The target, a class II aldolase/adducin N-terminal domain-containing protein from Acidobacteriota: METWTEALRRAELVAVGATLVRRGLVRGREGNLSCRLDARTILLTPRGADKGRLAAPDLVRCRLDEPPPAQASSEALAHLAVYRRCPAAQALVHAHPPDLLALAGRGLVPDPGLLDEGLAIVPVIENVPPLPPGSERLAEACADALARAPVAVLRRHGVFCSGADIWQALQRVEVVELLAGIALSETWRGAEI

The starting binder, a nanobody, with each chain numbered sequentially: EVQLVESGGGLVKPGGSLRLSCAASGFTVSDVAMAWFRQAPGKEREFVSAILKGGFTEYADSVKGRFTISRDNAKNSLYLQMNSLRAEDTAVYYCAANVETWIGGIPKFRDVWGQGTLVTVSS

A model of the two together, with the target as the first chain:
């Protein structure tokens, strides 16, 4: 059965990339996705790839104990840092959800308790201050945040969501965007009584 | 416990059709990736088709356009509709699931296999 495990992980990344684009959570070449193959190896999206048109063979193997290959995503350092620090993280999605970015631009993160199911899926959200994309400083800040929470909001940049598989990481992106949309709404005033 | 039980195999003439079933217990079929593999006599087990947690499907080139994988959540079952069967499709067909377990608070995935069902395509 070992022979199909990598093919399955590649197919899952392709499927989630397409879903992210279809749902407006990334636009084309934005974002990046990864998952563990084993204790020392991850699969990561290549640099500059259209996430709606990923090809399974083009996904890049990266070893945790080596520098990332040149063809790997420009955010490879952040992915590697998270997997080194967070053994429970089996998958990671970096996305650009528009409502979340709008909320984060005001220095806010959504309250997970705005929905009962939101709290179950996204129990804690960490806010990461602005740091240069692709930098070691951003990578270490993401690893610190994801050691404490499954969601790290990067002000003026995007979000990193971790999961036990790529589907859970995707679900967390979707739920945090939903929570952000609710938080941006000011029309509900009836519950204070 | 997790179990997979295949059925629907049999003898069929070339050009015919069969539908394989795989009844799952101990997990929900929509929550995991599931697949069909086959093993012809004297050959290695080979991939046939998969359906992912998100509903996406994959097929080996040799069966694409002839076989269709699906699942029925109400019956907690996986299916393989096999059309336009050929002699080279003769094999034992296995259902597999990539099931999550937790060890020390870390999720691990393992493959669970059924016993197999024989498909013979012969004049």
């Amino acid at each position: 059965m070992e022979t199909w495990t990598e093919a399955l992980r590649r197919a899952e990344l392709v499927a989630v990339g397409a879903t992210l684009v279809r749902r407006g959570l990334v636009r084309g070449r934005e974002g990046n996705l990864s998952c563990r193959l084993d204790a020392r190896t991850i699969l990561l999206t290549p640099r500059g790839a259209d996430k709606g048109r990923l090809a399974a063979p083009d996904l890049v193997r990266c070893r945790l104990d080596e520098p990332p290959p040149a063809q790997a995503s420009s955010e490879a350092l952040a992915h590697l840092a998270v997997y080194r620090r967070c053994p429970a993280a089996q998958a990671l999605v970096h996305a650009h959800p528009p409502d979340l970015l709008a909320l984060a631009g005001r220095g806010l993160v959504p309250d997970p308790g705005l929905l009962d199911e939101g709290l179950a899926i996204v129990p804690v959200i960490e806010n990461v201050p602005p740091l240069p994309p692709g930098s070691e400083r951003l990578a270490e800040a993401c690893a610190d945040a994801l050691a404490r929470a499954p969601v790290a909001v990067l002000r003026r940049h995007g979000v990193f969501c971790s999961g036990a598989d790529i589907w859970q990481a995707l679900q967390r992106v979707e739920v945090v965007e939903l929570l952000a949309g609710i938080a941006l709404s000011e029309t509900w005033r009836g519950a204070e009584i | 416990e997790v179990q997979l039980v295949e059925s629907g195999g049999g003898l069929v003439k070339p050009g015919g059709s069969l539908r394989l079933s795989c009844a799952a217990s101990g997990f929900t079929v929509s929550d995991v990736a599931m697949a069909w593999f086959r093993q012809a006599p004297g050959k290695e087990r080979e991939f046939v088709s998969a359906i992912l947690k998100g509903g996406f499907t994959e097929y080996a080139d040799s069966v694409k356009g002839r076989f269709t994988i699906s699942r029925d959540n109400a019956k907690n079952s996986l299916y393989l509709q096999m059309n336009s069967l050929r002699a080279e499709d003769t094999a034992v067909y296995y259902c597999a699931a990539n099931v999550e377990t937790w060890i020390g608070g870390i999720p691990k995935f393992r493959d669970v296999w059924g016993q197999g069902t024989l498909v013979t395509v012969s004049s």

The site spans the target's N-terminal helix (Trp4, Leu8, Arg9, Ala11, Glu12, Ala15), a second helix bearing Trp167, and nearby loops, one of which carries Ala164 and Asp165. Every structure and binding outcome here is computed, with nothing measured.

At the start, binder Ala33, Ala35 and Phe37 cover target Trp4 and Leu8. In CDR2, binder Leu52, Lys53 and Phe56 gather around target Trp167, while CDR3 reaches from the N-terminal helix to the loops. Each step mutates the parent, the best design so far.

Step 1. What F56Y with D111I produces is weaker predicted binding. In the parent, binder Phe56 rests on target Ala15 and Trp167, and binder Asp111 hydrogen-bonds to target Trp4. The variant cannot be placed reliably, so it is unclear whether the added hydroxyl or the lost carboxylate matters. The parent stays.

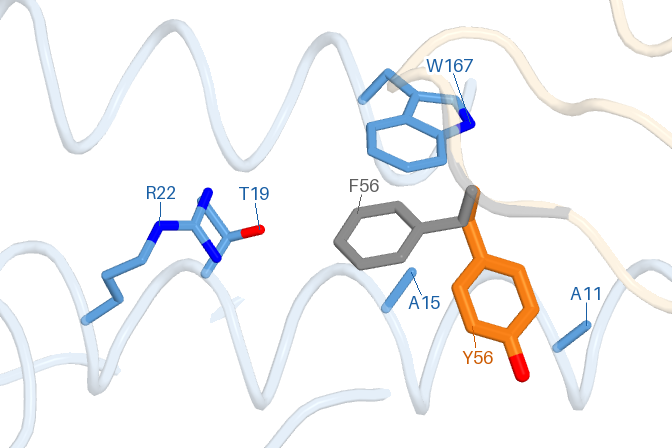
F56Y laid onto the parent's pose, with the old side chain gray, the new one orange, and target residues including Ala15 and Trp167 blue. In every panel, a dashed line is a polar contact in that particular model; some don't hold up in repeat predictions, and the text doesn't count them.

Step 2. In this model, N98E and E100K appear to leave the binder better at binding the target. In CDR3, Glu98 turns Asn98's hydrogen bond with target Arg9 into a salt bridge, though it lies near target Glu12. Binder Glu100 faced a like charge in target Asp165, whereas Lys100 pairs with it. Binder Ile106 also picks up target Pro87. Better charge matching is the likely reason, and both mutations are kept.

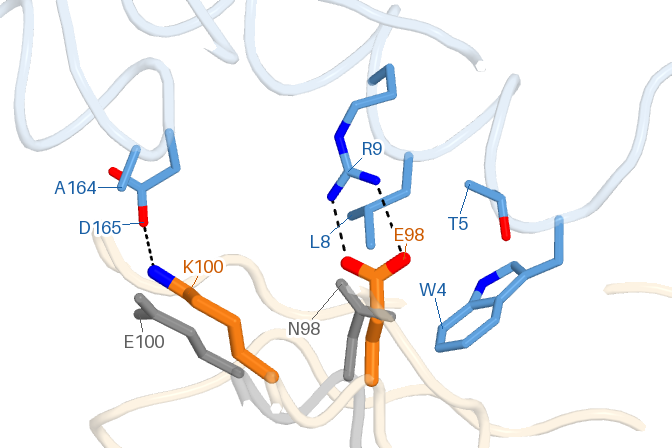
N98E and E100K with target Leu8, Arg9 and Asp165.

Step 3. Predicted consequence of K53Q and F109R: strengthened binding. Binder Gln53 lies against target Trp167, as the lysine did. In CDR3, Phe109 only grazed target Ala164, but Arg109 hydrogen-bonds to that residue's backbone and leans on target Arg9. These contacts may outweigh the repulsion between the arginines. Both mutations carry forward.

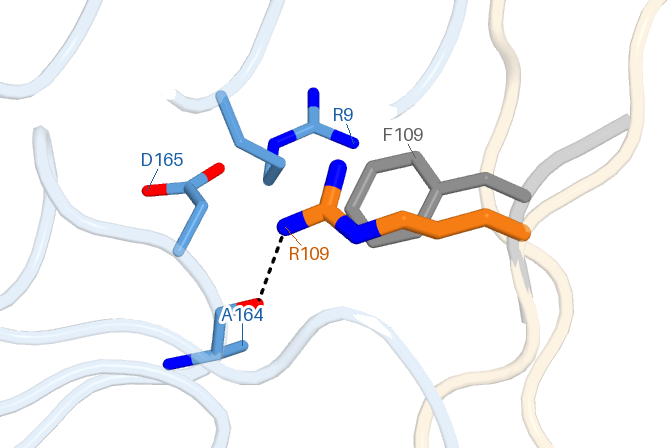
F109R with target Arg9, Ala164 and Asp165.

Step 4. Here's the takeaway for F56V and E98Y: modelled binding deteriorates sharply. No dependable pose emerges. Valine removes the binder's ring from target Ala15 and Trp167, and tyrosine cannot reproduce binder Glu98's salt bridge to target Arg9. Either loss could be responsible, and both mutations are dropped.

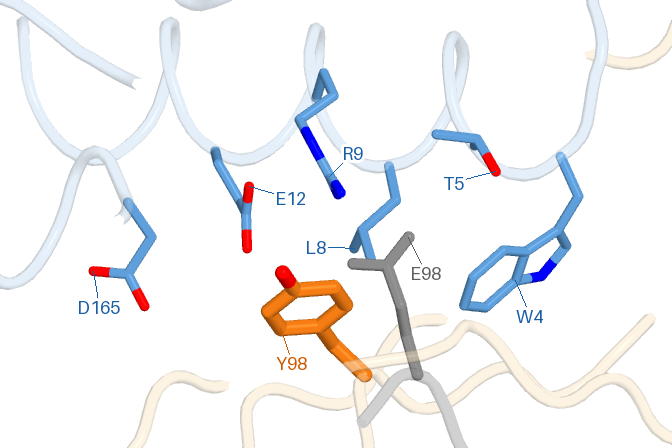
E98Y with target Leu8, Arg9 and Glu12.

Step 5. Once A33V and L52H are in the sequence, affinity is expected to be much lower. In CDR1, Val33 keeps alanine's contact with target Leu8. Binder His52 gives up leucine's contact with target Ala11 but hydrogen-bonds to target Glu12, and binder Glu98 slips off target Leu8. A polar ring may fit poorly here, though the contacts hardly explain so large a drop. The parent stands.

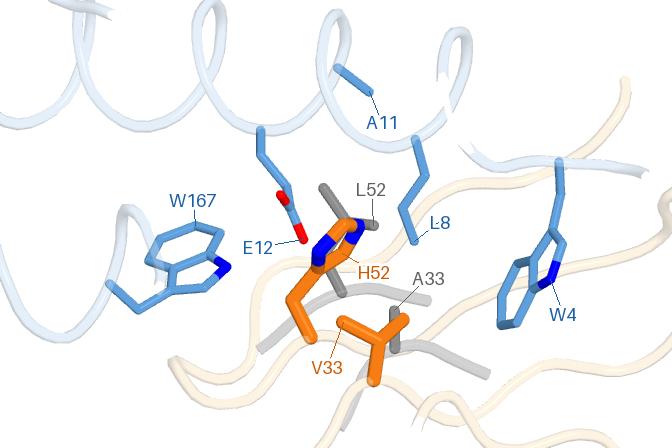
L52H and A33V with target Leu8, Ala11, Glu12 and Trp167.

Step 6. What A33E with D111F produces is essentially unaltered predicted binding. Binder Glu33 trades alanine's contact with target Leu8 for a salt bridge to target Arg9 and a hydrogen bond to target Trp167. Binder Phe111 settles on target Trp4, which Asp111 only brushes in this parent. The gains may be offset because Glu33 approaches the target's acidic Glu12 and binder Glu98 leaves Leu8. Neither mutation is kept.

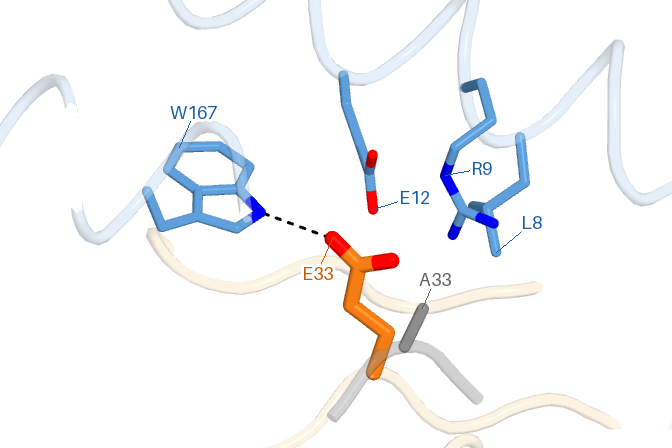
A33E with target Leu8, Arg9, Glu12 and Trp167.

Step 7. In this model, E58T, P107I and D111A appear to leave the binder far worse at binding. Binder Pro107 nestled against target Ala88, Gln90 and Ala164, whereas Ile107 finds no lasting partner. Its neighbours Ile106 and Arg109 also lose packing, suggesting that proline's rigidity shapes CDR3. Binder Thr58 scarcely reaches target Ala11, which glutamate touched, while binder Ala111 gains packing against target Trp4. The parent stays.

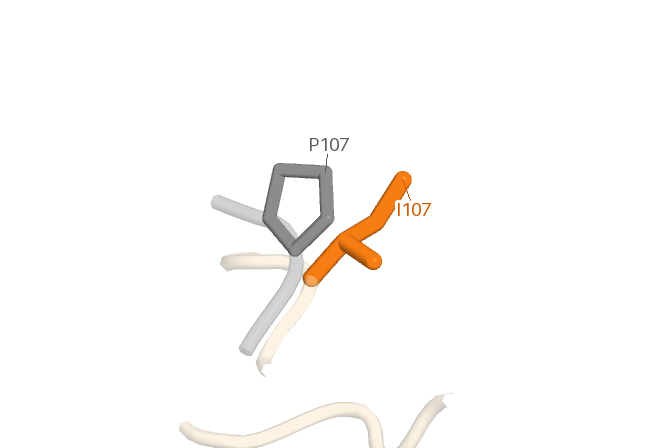
P107I, with the old binder laid onto the new pose and no target residue close enough to draw.

Step 8. Predicted consequence of A33S, I106R and R109F: greatly weakened binding. Binder Ser33 and Arg106 retain the contacts with target Leu8 and Pro87, respectively. Restoring binder Phe109 removes the hydrogen bond to target Ala164, a plausible cost given step 3. Binder Phe56 also loses target Trp167, and binder Pro107 loses target Ala88. All three mutations are discarded.

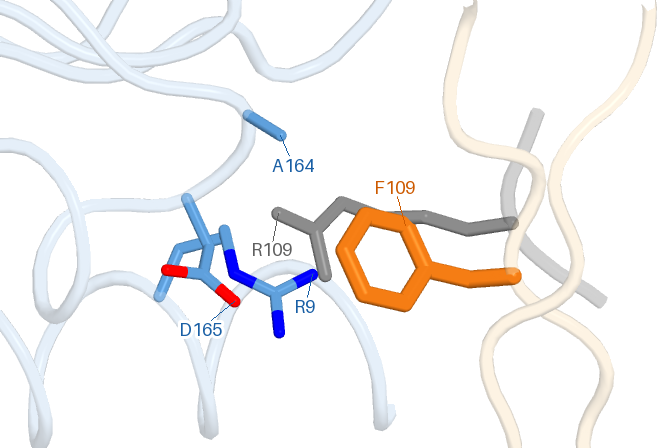
R109F with target Arg9, Ala164 and Asp165.

Step 9. The takeaway for F56S, E58W and E98W: computed binding deteriorates severely. Binder Ser56 makes none of phenylalanine's contacts, and the salt bridge to target Arg9 is gone. The nanobody adopts another pose, with its Trp58 near target Leu115 and Val175 and its Trp98 near target Ile182. These new contacts apparently cannot replace the original site. The parent is retained.

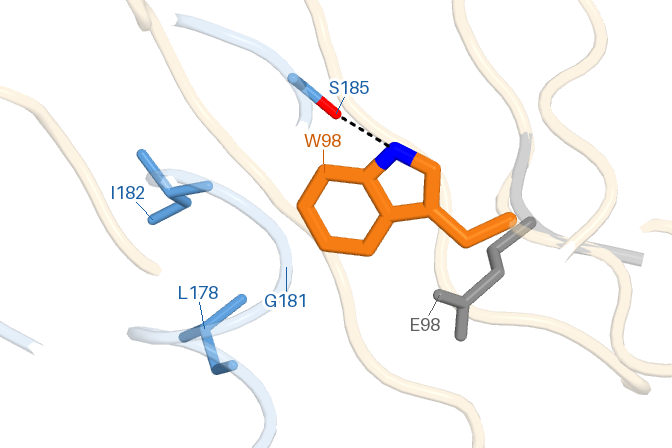
E98W, with the old binder laid onto the new pose, beside target Leu178, Gly181, Ile182 and Ser185.

Step 10. Once L52I and F56I are in the sequence, predicted affinity is lower. Binder Ile52 touches target Leu8, Ala11 and Glu12, and binder Ile56 keeps target Ala15, but both positions lose target Trp167. Hydrophobicity alone seems insufficient, perhaps because side chains branched near the backbone reach the indole poorly. Neither mutation is kept.

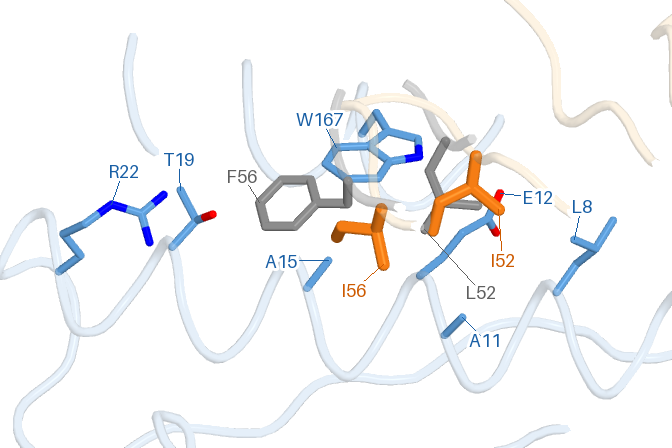
L52I and F56I with target Ala11, Glu12, Ala15 and Trp167.

Step 11. What Q53S with F56S produces is much weaker modelled binding. Binder Gln53 and Phe56 both lay against target Trp167, and two small serines would probably leave it poorly covered. The variant's pose is too uncertain to confirm this. The parent stays.

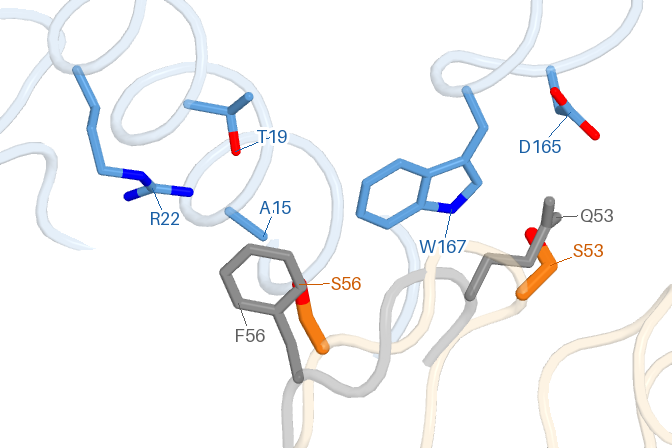
F56S and Q53S with target Ala15, Asp165 and Trp167.

Step 12. In this model, G54R, V99I and D111I appear to leave the binder far better at binding. In CDR2, Gly54 made no stable contact, whereas Arg54 lies along target Trp167 and Leu170 and forms a salt bridge with target Glu174, despite target Arg23 nearby. Binder Ile111 packs against target Trp4, which aspartate only skimmed. Binder position 99 has no steady partner before or after.

Arginine's long stem and charged tip plausibly suit this patch, but no mutation is tested alone. D111I also appeared in step 1, which casts suspicion on F56Y there, although the parents differ. All three mutations enter the new parent.

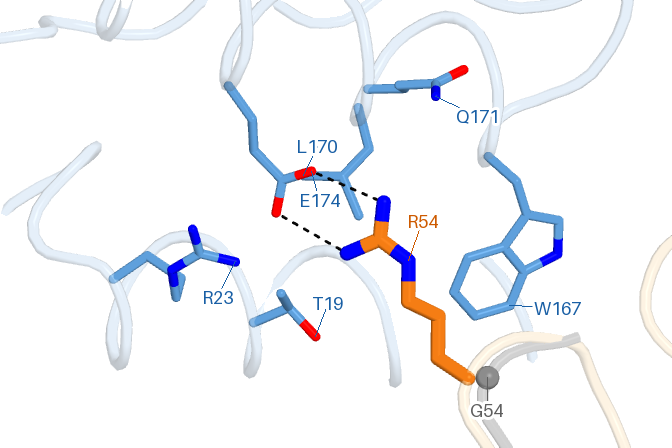
G54R with target Arg23, Trp167, Leu170 and Glu174.

Step 13. Computed consequence of Q53W and F56M: greatly weakened binding. Binder Trp53 still touches target Trp167 but lacks the hydrogen bond that Gln53 makes in this parent. Binder Met56 holds neither of phenylalanine's partners, and binder Leu52 loses target Leu8, Ala11 and Glu12, suggesting that CDR2 lifts off the helix. Both mutations are dropped.

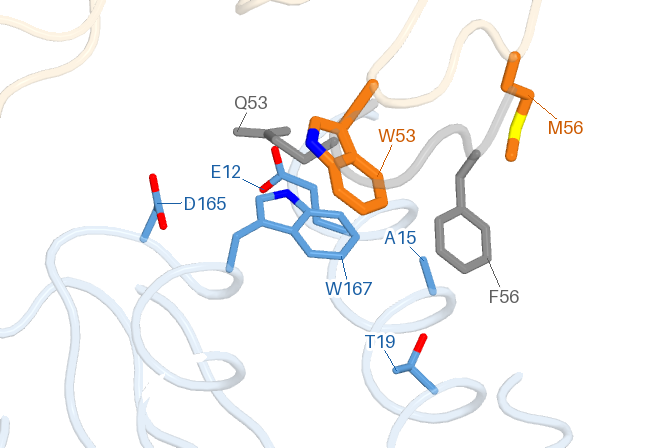
Q53W and F56M with target Glu12, Ala15 and Trp167.

Step 14. Here's the takeaway for R54N and I106L: predicted binding deteriorates steeply. Binder Asn54 keeps target Trp167 but loses target Leu170 and Glu174, probably because it is short and neutral. Binder Phe56 also comes off Trp167. Binder Leu106 adds target Ala88 to the existing Pro87 contact, evidently without compensating. The parent stands.

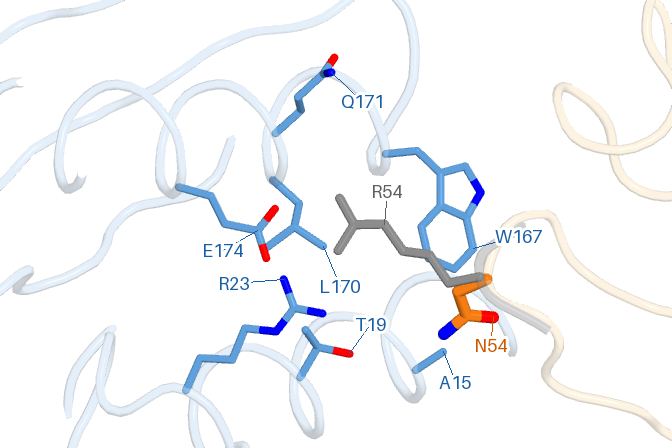
R54N with target Trp167, Leu170 and Glu174.

Step 15. Once R54Y and K100M are in the sequence, affinity is expected to be lower. Binder Tyr54 preserves the packing against target Trp167 and Leu170, and binder Met100 rests on target Ala164 and Asp165. However, the salt bridges to target Glu174 and Asp165 both vanish, suggesting that packing cannot fully replace charge. Neither mutation is kept.

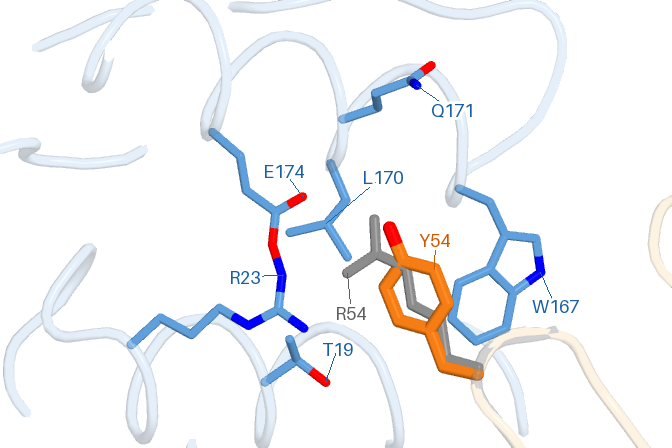
R54Y with target Trp167, Leu170 and Glu174.

Step 16. What F56L with K100M produces is weaker predicted binding. Binder Leu56 reaches target Ala15 but no longer Trp167, and binder Met100 again forfeits the salt bridge to target Asp165. K100M is shared with the previous step, though its own cost is never isolated. The parent stays.

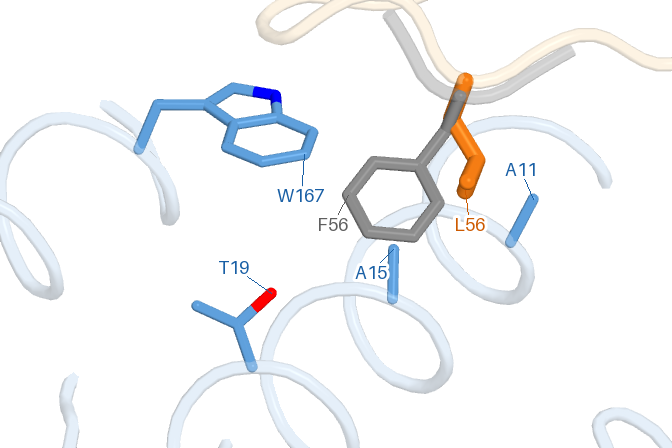
F56L with target Ala15 and Trp167.

Step 17. In this model, Q53R and R54E appear to leave the binder much worse at binding. Binder Arg53 exchanges the hydrogen bond to target Trp167 for a salt bridge with target Asp165. Binder Glu54 still touches Trp167 but loses target Leu170 and Glu174, and may be repelled by the latter. Moving the positive charge along CDR2 seems a poor trade, and both mutations are discarded.

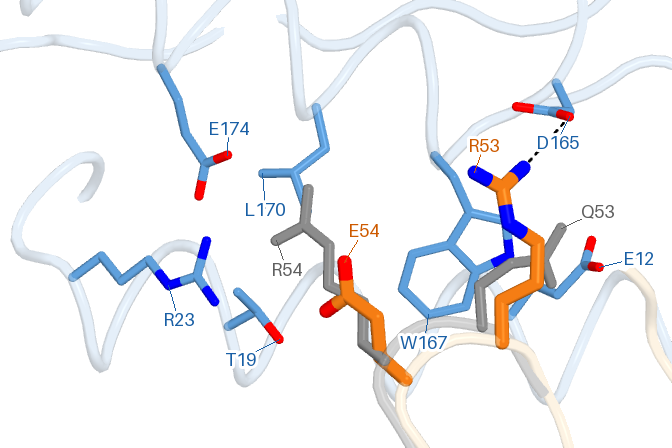
R54E and Q53R with target Asp165, Trp167, Leu170 and Glu174.

The best design comes from step 12. It carries K53Q, G54R, N98E, V99I, E100K, F109R and D111I, and is predicted to bind far better than the start, with a confidently modelled interface.

Final sequence: EVQLVESGGGLVKPGGSLRLSCAASGFTVSDVAMAWFRQAPGKEREFVSAILQRGFTEYADSVKGRFTISRDNAKNSLYLQMNSLRAEDTAVYYCAAEIKTWIGGIPKRRIVWGQGTLVTVSS

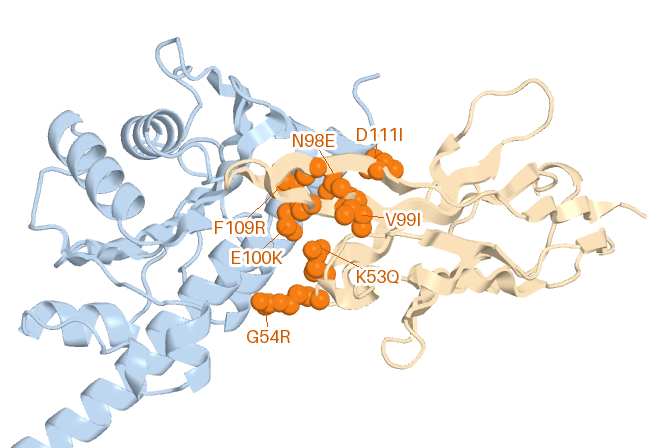
The whole final complex, with the target pale blue, the binder pale orange, and side chains that differ from the start as orange spheres.

The predictions favor a binder that covers two target tryptophans and matches the surrounding charges, although every preference is inferred from combined mutations. Around target Trp167, they favor leucine at binder position 52, a hydrogen-bonding glutamine at 53 and a phenyl ring at 56. Target Trp4 and Leu8 take nonpolar cover from binder Ala33, Ala35, Phe37, Phe47 and Ile111.

The favored charge pairs are binder Arg54 with target Glu174, binder Glu98 with target Arg9, and binder Lys100 with target Asp165. Binder Ile106 and Pro107 fit against the target's loops, while binder Arg109 supplies a hydrogen bond to the backbone of target Ala164.

The predictions argue against replacing binder Phe56, since every variant that does so fares worse. They also disfavor bulky aromatics at binder position 98, loss of the proline at 107, and removal of the positive charges at 54, 100 or 109.